User: What is the target, and where is its site?

Advisor: It is a bacterial protein containing a cro/C1-type helix-turn-helix domain. The site spans its N-terminal region and a later stretch of loop and helix. Everything said here about structures and binding is computed, not measured.

User: The target is: MKTTFGEYIRLLRNKNELTLTQLAAKLDLDSANLSKIENGKRDFDEKRLPKLAKIFKLNLTELRNEYVTDQIGKHIYETNCTKQLLQVAEEKAEYRRKLNKTLQA

The starting nanobody, numbered sequentially rather than by an antibody scheme, is: QVKLEESGGGLVQAGRSLRLSCAASEHFASIIAIGWFRQAPGKERESVAVIDFSDDSISYADSVKGRFTISRDNAKKTLYLQMNSLKPEDTAVYYCAASPFPNSEFSSWGQGTQVTVSS

Co-folded model of the target and the binder:
């Protein structure tokens, strides 16, 4: 992945010849807020993903996957998480899946 | 999902040229990457030429560099592959593929067009 989620939004906006003001209005955001999101200075609100998908005619599940992988990547970067720690994190995720199945039983 | 439809394949003698076309059902506006792939019998599908719309960069497989040219016509919603100096090793089914997401798997594929290069 060579782009952040914000950079992806900016790319889509430019390819569709929309201004910051125009896309912000479609997302119920002000243009300053959208600018910060595109520049990676503010997180995109996950609750707005369905609207974003509708605007650009994207599959919502795939769009959500792009969003989640960007959020995980950001967290890995911000914490300086090593590859070894990522392996432990995956094991912890699997343990939570097992716990959830047991608790639902 | 964008629908893609390839055309222009056929039987051609080595050293000759062929131009493939890929018609898209929608504008390229939501497509982040688009390109040509090929699969020879018994082999894995491989990338031939890809346009990355984020910076308009183009990448080619080493085996086709200097012989194949990818191009597009946004108004016609069509992707092209000009294949010059064809070799028997270029024989494959050629697919047009697109991705609406950066650096992810190509998710929209055409049905393919056969290119056969005879010696």
């Amino acid at each position: 992945m060579k782009t952040t989620f914000g950079e992806y939004i900016r790319l889509l906006r430019n390819k569709n010849e929309l201004t910051l003001t125009q896309l912000a209005a479609k997302l119920d955001l002000d243009s300053a807020n959208l600018s910060k999101i595109e520049n990676g200075k503010r997180d995109f609100d996950e609750k707005r993903l369905p609207k974003l998908a509708k605007i650009f005619k994207l599959n919502l599940t795939e769009l959500r996957n792009e969003y989640v992988t960007d959020q995980i990547g950001k967290h890995i970067y911000e914490t300086n998480c090593t590859k070894q720690l990522l392996q432990v994190a995956e094991e912890k995720a699997e343990y939570r899946r097992k716990l959830n199945k047991t608790l639902q039983a | 999902q964008v629908k893609l439809e390839e055309s222009g394949g056929g039987l051609v003698q080595a050293g000759r040229s062929l131009r493939l076309s890929c018609a898209a059902s929608e504008h390229f506006a939501s497509i982040i990457a688009i390109g040509w792939f090929r699969q020879a019998p018994g082999k894995e599908r491989e990338s031939v030429a890809v346009i990355d719309f984020s910076d308009d960069s183009i990448s080619y497989a080493d085996s086709v560099k200097g012989r194949f040219t990818i191009s597009r016509d946004n108004a016609k919603k069509t992707l092209y592959l000009q294949m010059n100096s064809l070799k028997p090793e270029d024989t494959a089914v050629y697919y047009c593929a697109a991705s609406p997401f950066p650096n992810s798997e190509f998710s929209s594929w055409g049905q393919g067009t056969q290119v056969t290069v005879s010696s």

What does the first trial, P102→Y + N103→S in CDR3, do?

Advisor: The variant is predicted to bind worse. Neither it nor the starting nanobody has a reliable pose, so contacts cannot explain why.

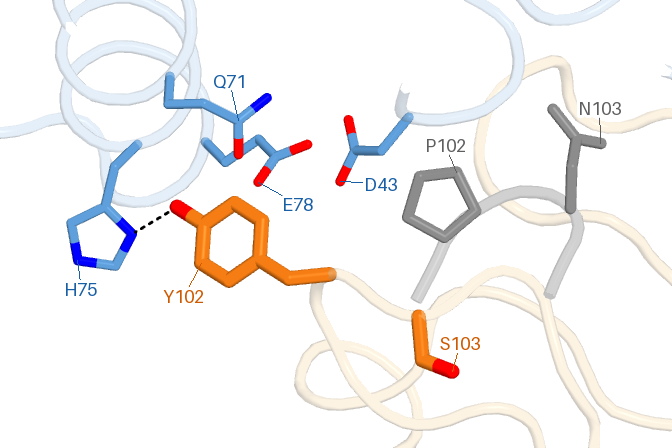
P102→Y + N103→S near target D43, Q71, H75 and E78, with the old binder overlaid on the new pose (old side chains gray, new orange, target blue). Throughout, dashed lines are the polar contacts of just the one model drawn; the text goes by what most predictions agree on, which may be fewer bonds.

User: And F28→W + A29→M + S107→R?

Advisor: The modelled interface improves greatly, making this the current lead. A defined pose appears: in CDR1, the backbones of W28 and M29 hydrogen-bond to target K15 and N16, and M29 lies against target N16 and F56. In CDR3, positively charged R107 forms salt bridges with target E62 and E66. No single change can be credited.

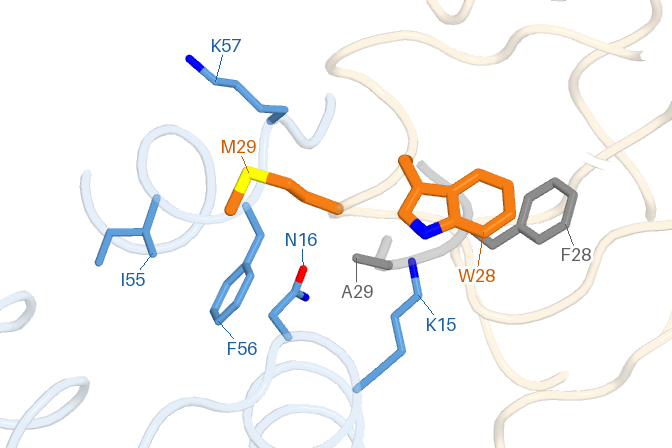
F28→W and A29→M beside target K15, N16 and F56.

User: What about M29→A + I32→Y + F53→V?

Advisor: Predicted binding is much worse, with no dependable pose. Besides M29's contacts, the changes disturb I32 against target L11 and L12, and CDR2's F53 against target K15. Crowding by tyrosine or lost hydrophobic contact could be responsible.

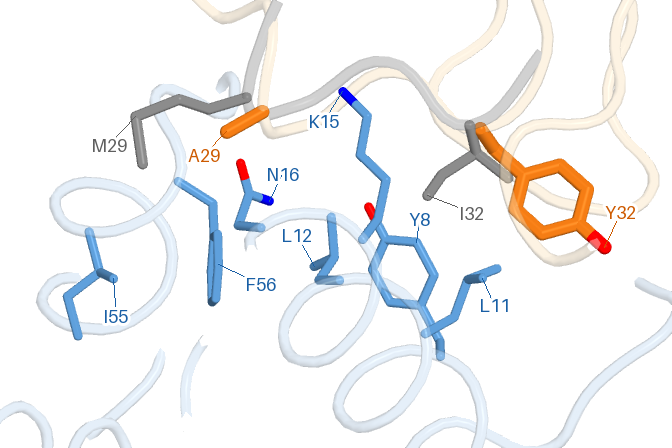
M29→A and I32→Y overlaid on the earlier pose, near target L11, L12 and F56.

User: H27→E + S30→F, both in CDR1?

Advisor: The modelled interaction gets much weaker, and the pose becomes uncertain. H27 only grazed target K57, while S30 sat against target L58, where a phenyl ring may not fit.

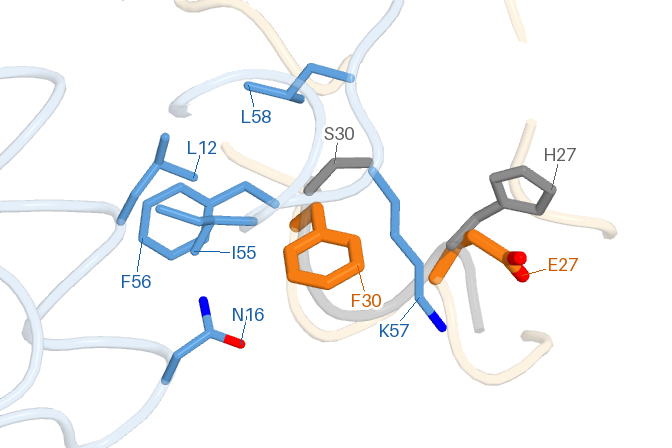
H27→E + S30→F near target K57 and L58.

User: How does S54→A + P102→Y fare?

Advisor: The modelled interface deteriorates sharply, leaving no clear pose. S54 in CDR2 had touched target L11, and P102 had rested on target T3 and Y8. Either change could matter.

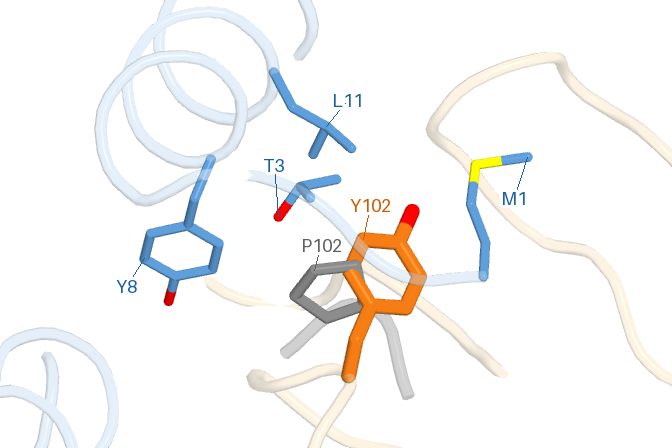
P102→Y near target T3, Y8 and L11.

User: And M29→I + I31→Y + F101→N?

Advisor: This is predicted to bind far worse, without a settled pose. The backbones of M29 and I31 had bonded to target N16 and K15, and F101 lay among target Y8, E62, L63 and E66. Small, polar asparagine probably cannot replace that ring, though the effects are inseparable.

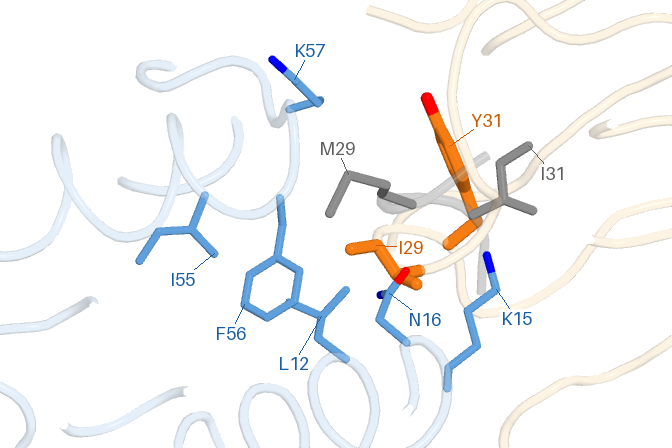
M29→I and I31→Y overlaid on the earlier pose, near target K15, N16 and F56.

User: What does I32→V do?

Advisor: Predicted binding is essentially unchanged, so the lead keeps I32. The shorter valine retains target L11 but loses L12, while binder H27 gains contact with target K57 and a hydrogen bond to its backbone, perhaps compensating.

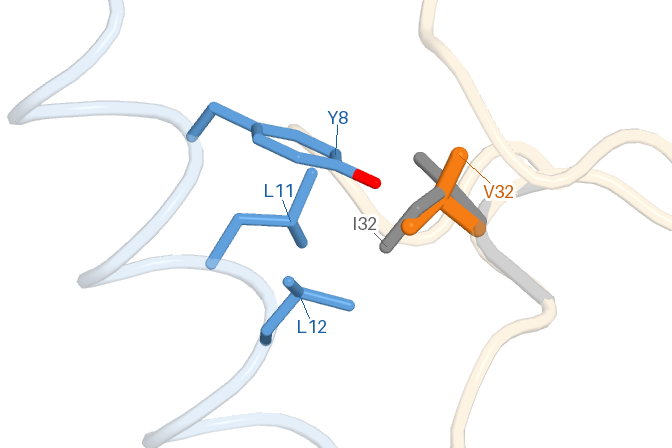
I32→V beside target Y8, L11 and L12.

User: And S30→L?

Advisor: The modelled interaction weakens greatly, and no reliable pose remains. Leucine might seem a natural partner for target L58, but this result and the phenylalanine variant suggest little room here.

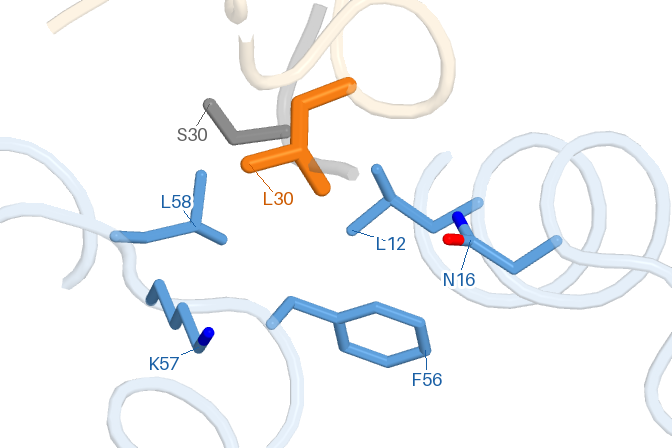
S30→L near target F56, K57 and L58.

User: What about P102→Y alone?

Advisor: It is predicted to bind much worse. Tyrosine keeps target T3, reaches M1 and L11, and bonds to K2 through its own backbone, but gives up Y8. Binder M29 gains target K57, while I32 loses target L12. The contacts don't readily explain so large a drop; proline's rigidity or its fit against Y8 may matter.

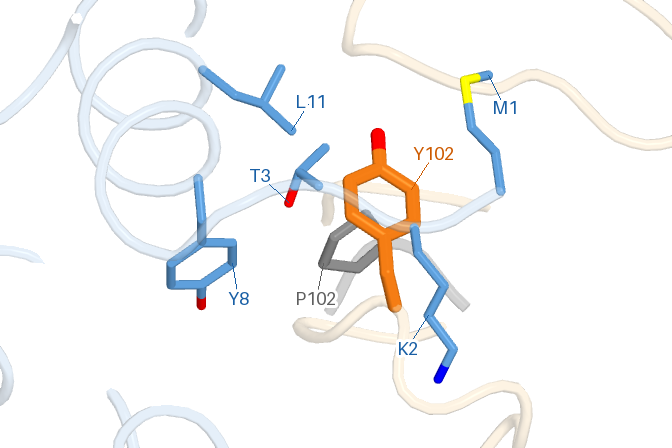
P102→Y among target M1, K2, T3, Y8 and L11.

User: And F101→R?

Advisor: The modelled interface deteriorates badly. Arginine forms a salt bridge with target E66, but the ring's packing against target Y8, E62, L63 and E66 disappears, and P102 also leaves Y8. New contacts from binder W28 to target K15 and binder N74 to target E17 don't compensate. Hydrophobic coverage seems worth more here than charge pairing.

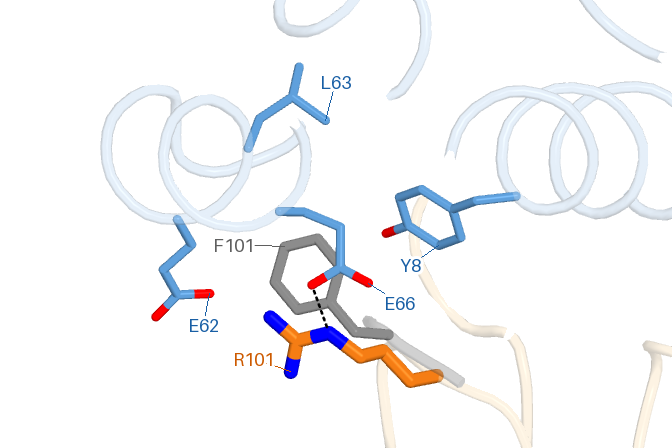
F101→R near target Y8, E62, L63 and E66.

User: How about S54→Y + F101→N + P102→W?

Advisor: Predicted binding is far worse, and the pose is unresolved. S54's contact with target L11 is disturbed, and both F101 and P102 are removed from target Y8, plausibly the larger cost given the single changes there.

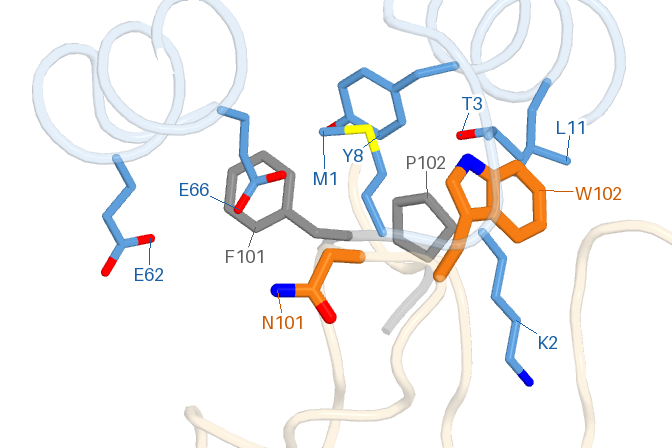
F101→N and P102→W overlaid on the earlier pose, near target T3, Y8 and E66.

User: What happens with P100→F in CDR3?

Advisor: The modelled interaction gets stronger, and this becomes the current lead. The backbone bond to target Y8 persists, and the ring adds hydrophobic contact with target L58, a likely source of the gain. CDR1 adjusts too: S30 touches target F56 and bonds to its backbone, M29 trades packing on target N16 for K57, and I32 loses target L12.

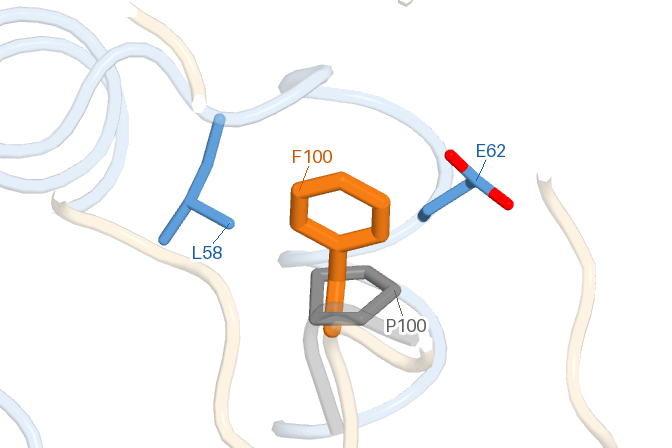
P100→F beside target L58 and E62.

User: And I31→K?

Advisor: The variant is predicted to bind much worse, with no trustworthy pose. I31 bonded to target K15 through its backbone, which lysine also has, so that contact offers no direct explanation. Repulsion from K15 or altered loop shape are possibilities.

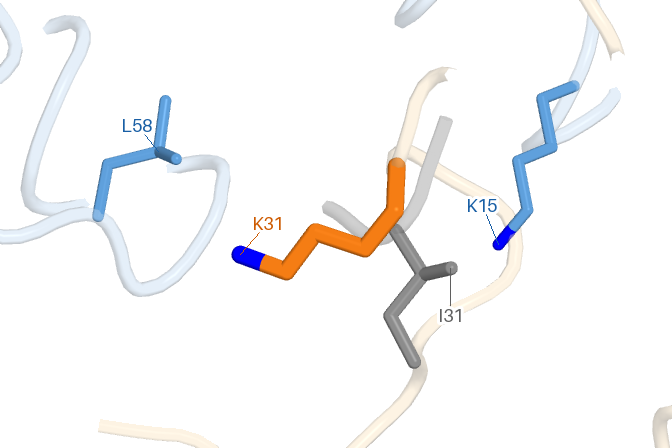
I31→K overlaid on the earlier pose, near target K15 and L58.

User: S30→T + I32→V + N103→D?

Advisor: The modelled interface deteriorates severely and loses its defined pose. I32 had covered target M1, Y8 and L11, though valine was tolerated earlier. Threonine may crowd S30's place by target F56 and L58. N103 only brushed target M1 and K2, but aspartate adds a charge. The cause remains open.

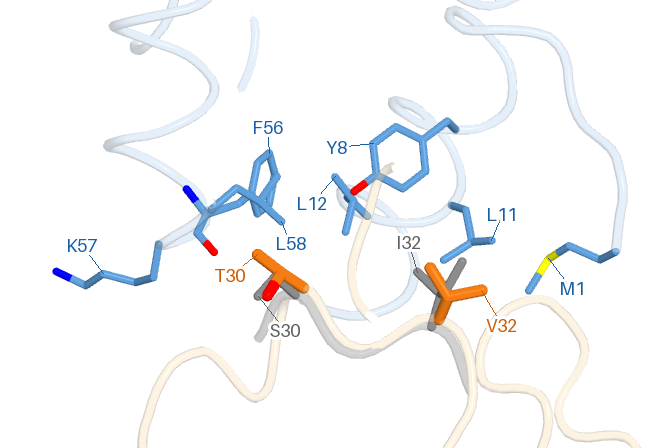
S30→T and I32→V overlaid on the earlier pose, near target L11, F56 and L58.

User: What about S54→K + E105→P + R107→S?

Advisor: This is predicted to bind better, and all three changes enter the current lead. K54 touches target M1 and L11, as serine did, and position 105 makes no lasting contact either way. R107's salt bridge to target E62 goes, so it appears dispensable. Meanwhile, binder N103 settles against target E66 and bonds to it through its backbone, perhaps because CDR3 shifts.

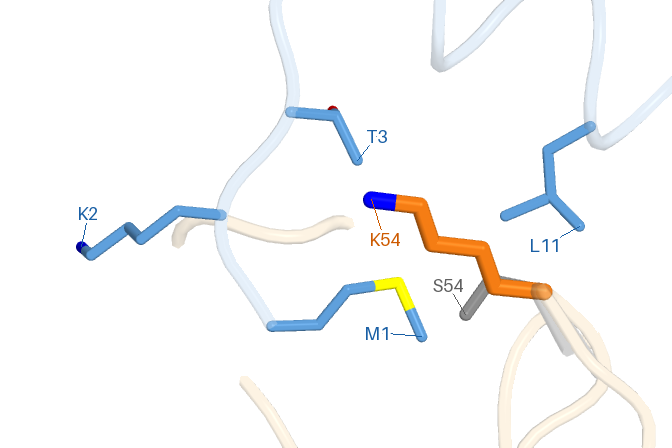
S54→K near target M1, K2 and L11.

User: And M29→A + S30→G?

Advisor: The modelled interface improves, and the current lead takes both. A29 keeps the backbone bond to target N16 and contact with F56, shedding packing on N16 and K57. G30 bonds backbone to backbone with target F56, while binder W28 and F100 pick up target K15 and L58, respectively. Smaller residues may let CDR1 sit closer, and methionine evidently isn't essential.

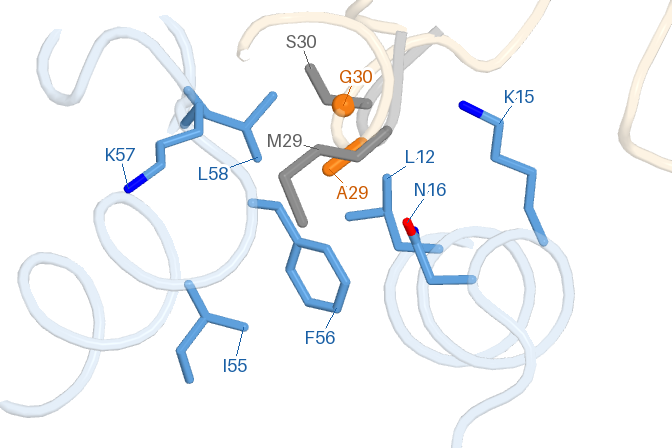
M29→A + S30→G beside target N16, F56 and L58.

User: How does I32→E + P102→S + N103→Y fare?

Advisor: The modelled interaction becomes far weaker, with no convincing pose. Glutamate puts charge where I32 met target M1, Y8 and L11. Serine replaces the proline on target Y8 and E66, and tyrosine replaces an asparagine bonded to target E66 and T69. Any of these could hurt.

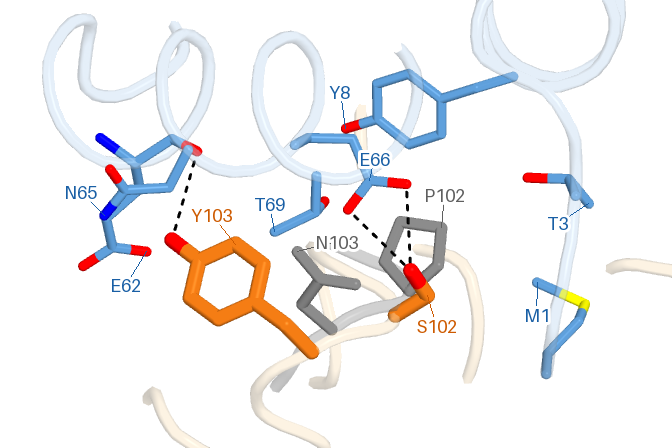
I32→E's companion changes, P102→S and N103→Y, near target Y8, E66 and T69.

User: Which design is best overall?

Advisor: The lead that gained M29→A + S30→G, which has a confidently modelled interface and is predicted to bind far better than the start: QVKLEESGGGLVQAGRSLRLSCAASEHWAGIIAIGWFRQAPGKERESVAVIDFKDDSISYADSVKGRFTISRDNAKKTLYLQMNSLKPEDTAVYYCAASFFPNSPFSSWGQGTQVTVSS

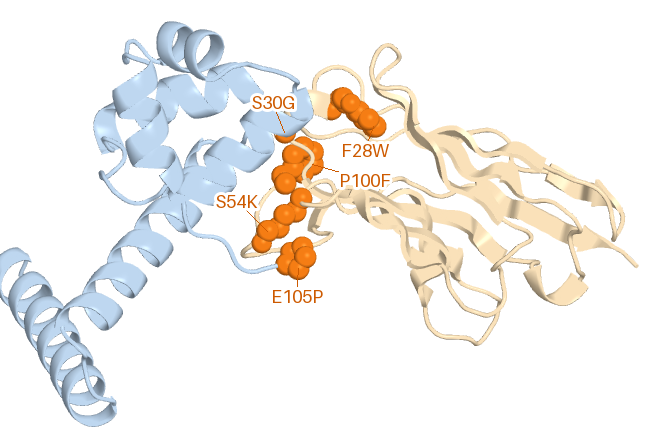
The final complex, with the target pale blue, the binder pale orange and side chains differing from the start as orange spheres.

User: What does this target want from a binder?

Advisor: The predictions favor a close-fitting CDR1 whose backbone, at W28, A29, G30 and I31, bonds to target K15, N16 and F56. Position 30 does best small, and position 32 suits isoleucine or valine against target L11. In CDR2, F53 rests on target K15, while K54 covers target M1 and L11 and bonds to K2's backbone.

In CDR3, they favor aromatic F100 and F101 over the patch formed by target Y8, L58 and L63, proline at 102 against Y8, and polar N103 bonding to target E66 and T69. They disfavor bulk at 30, lysine at 31, tyrosine at 102, and trading F101's ring for a salt bridge.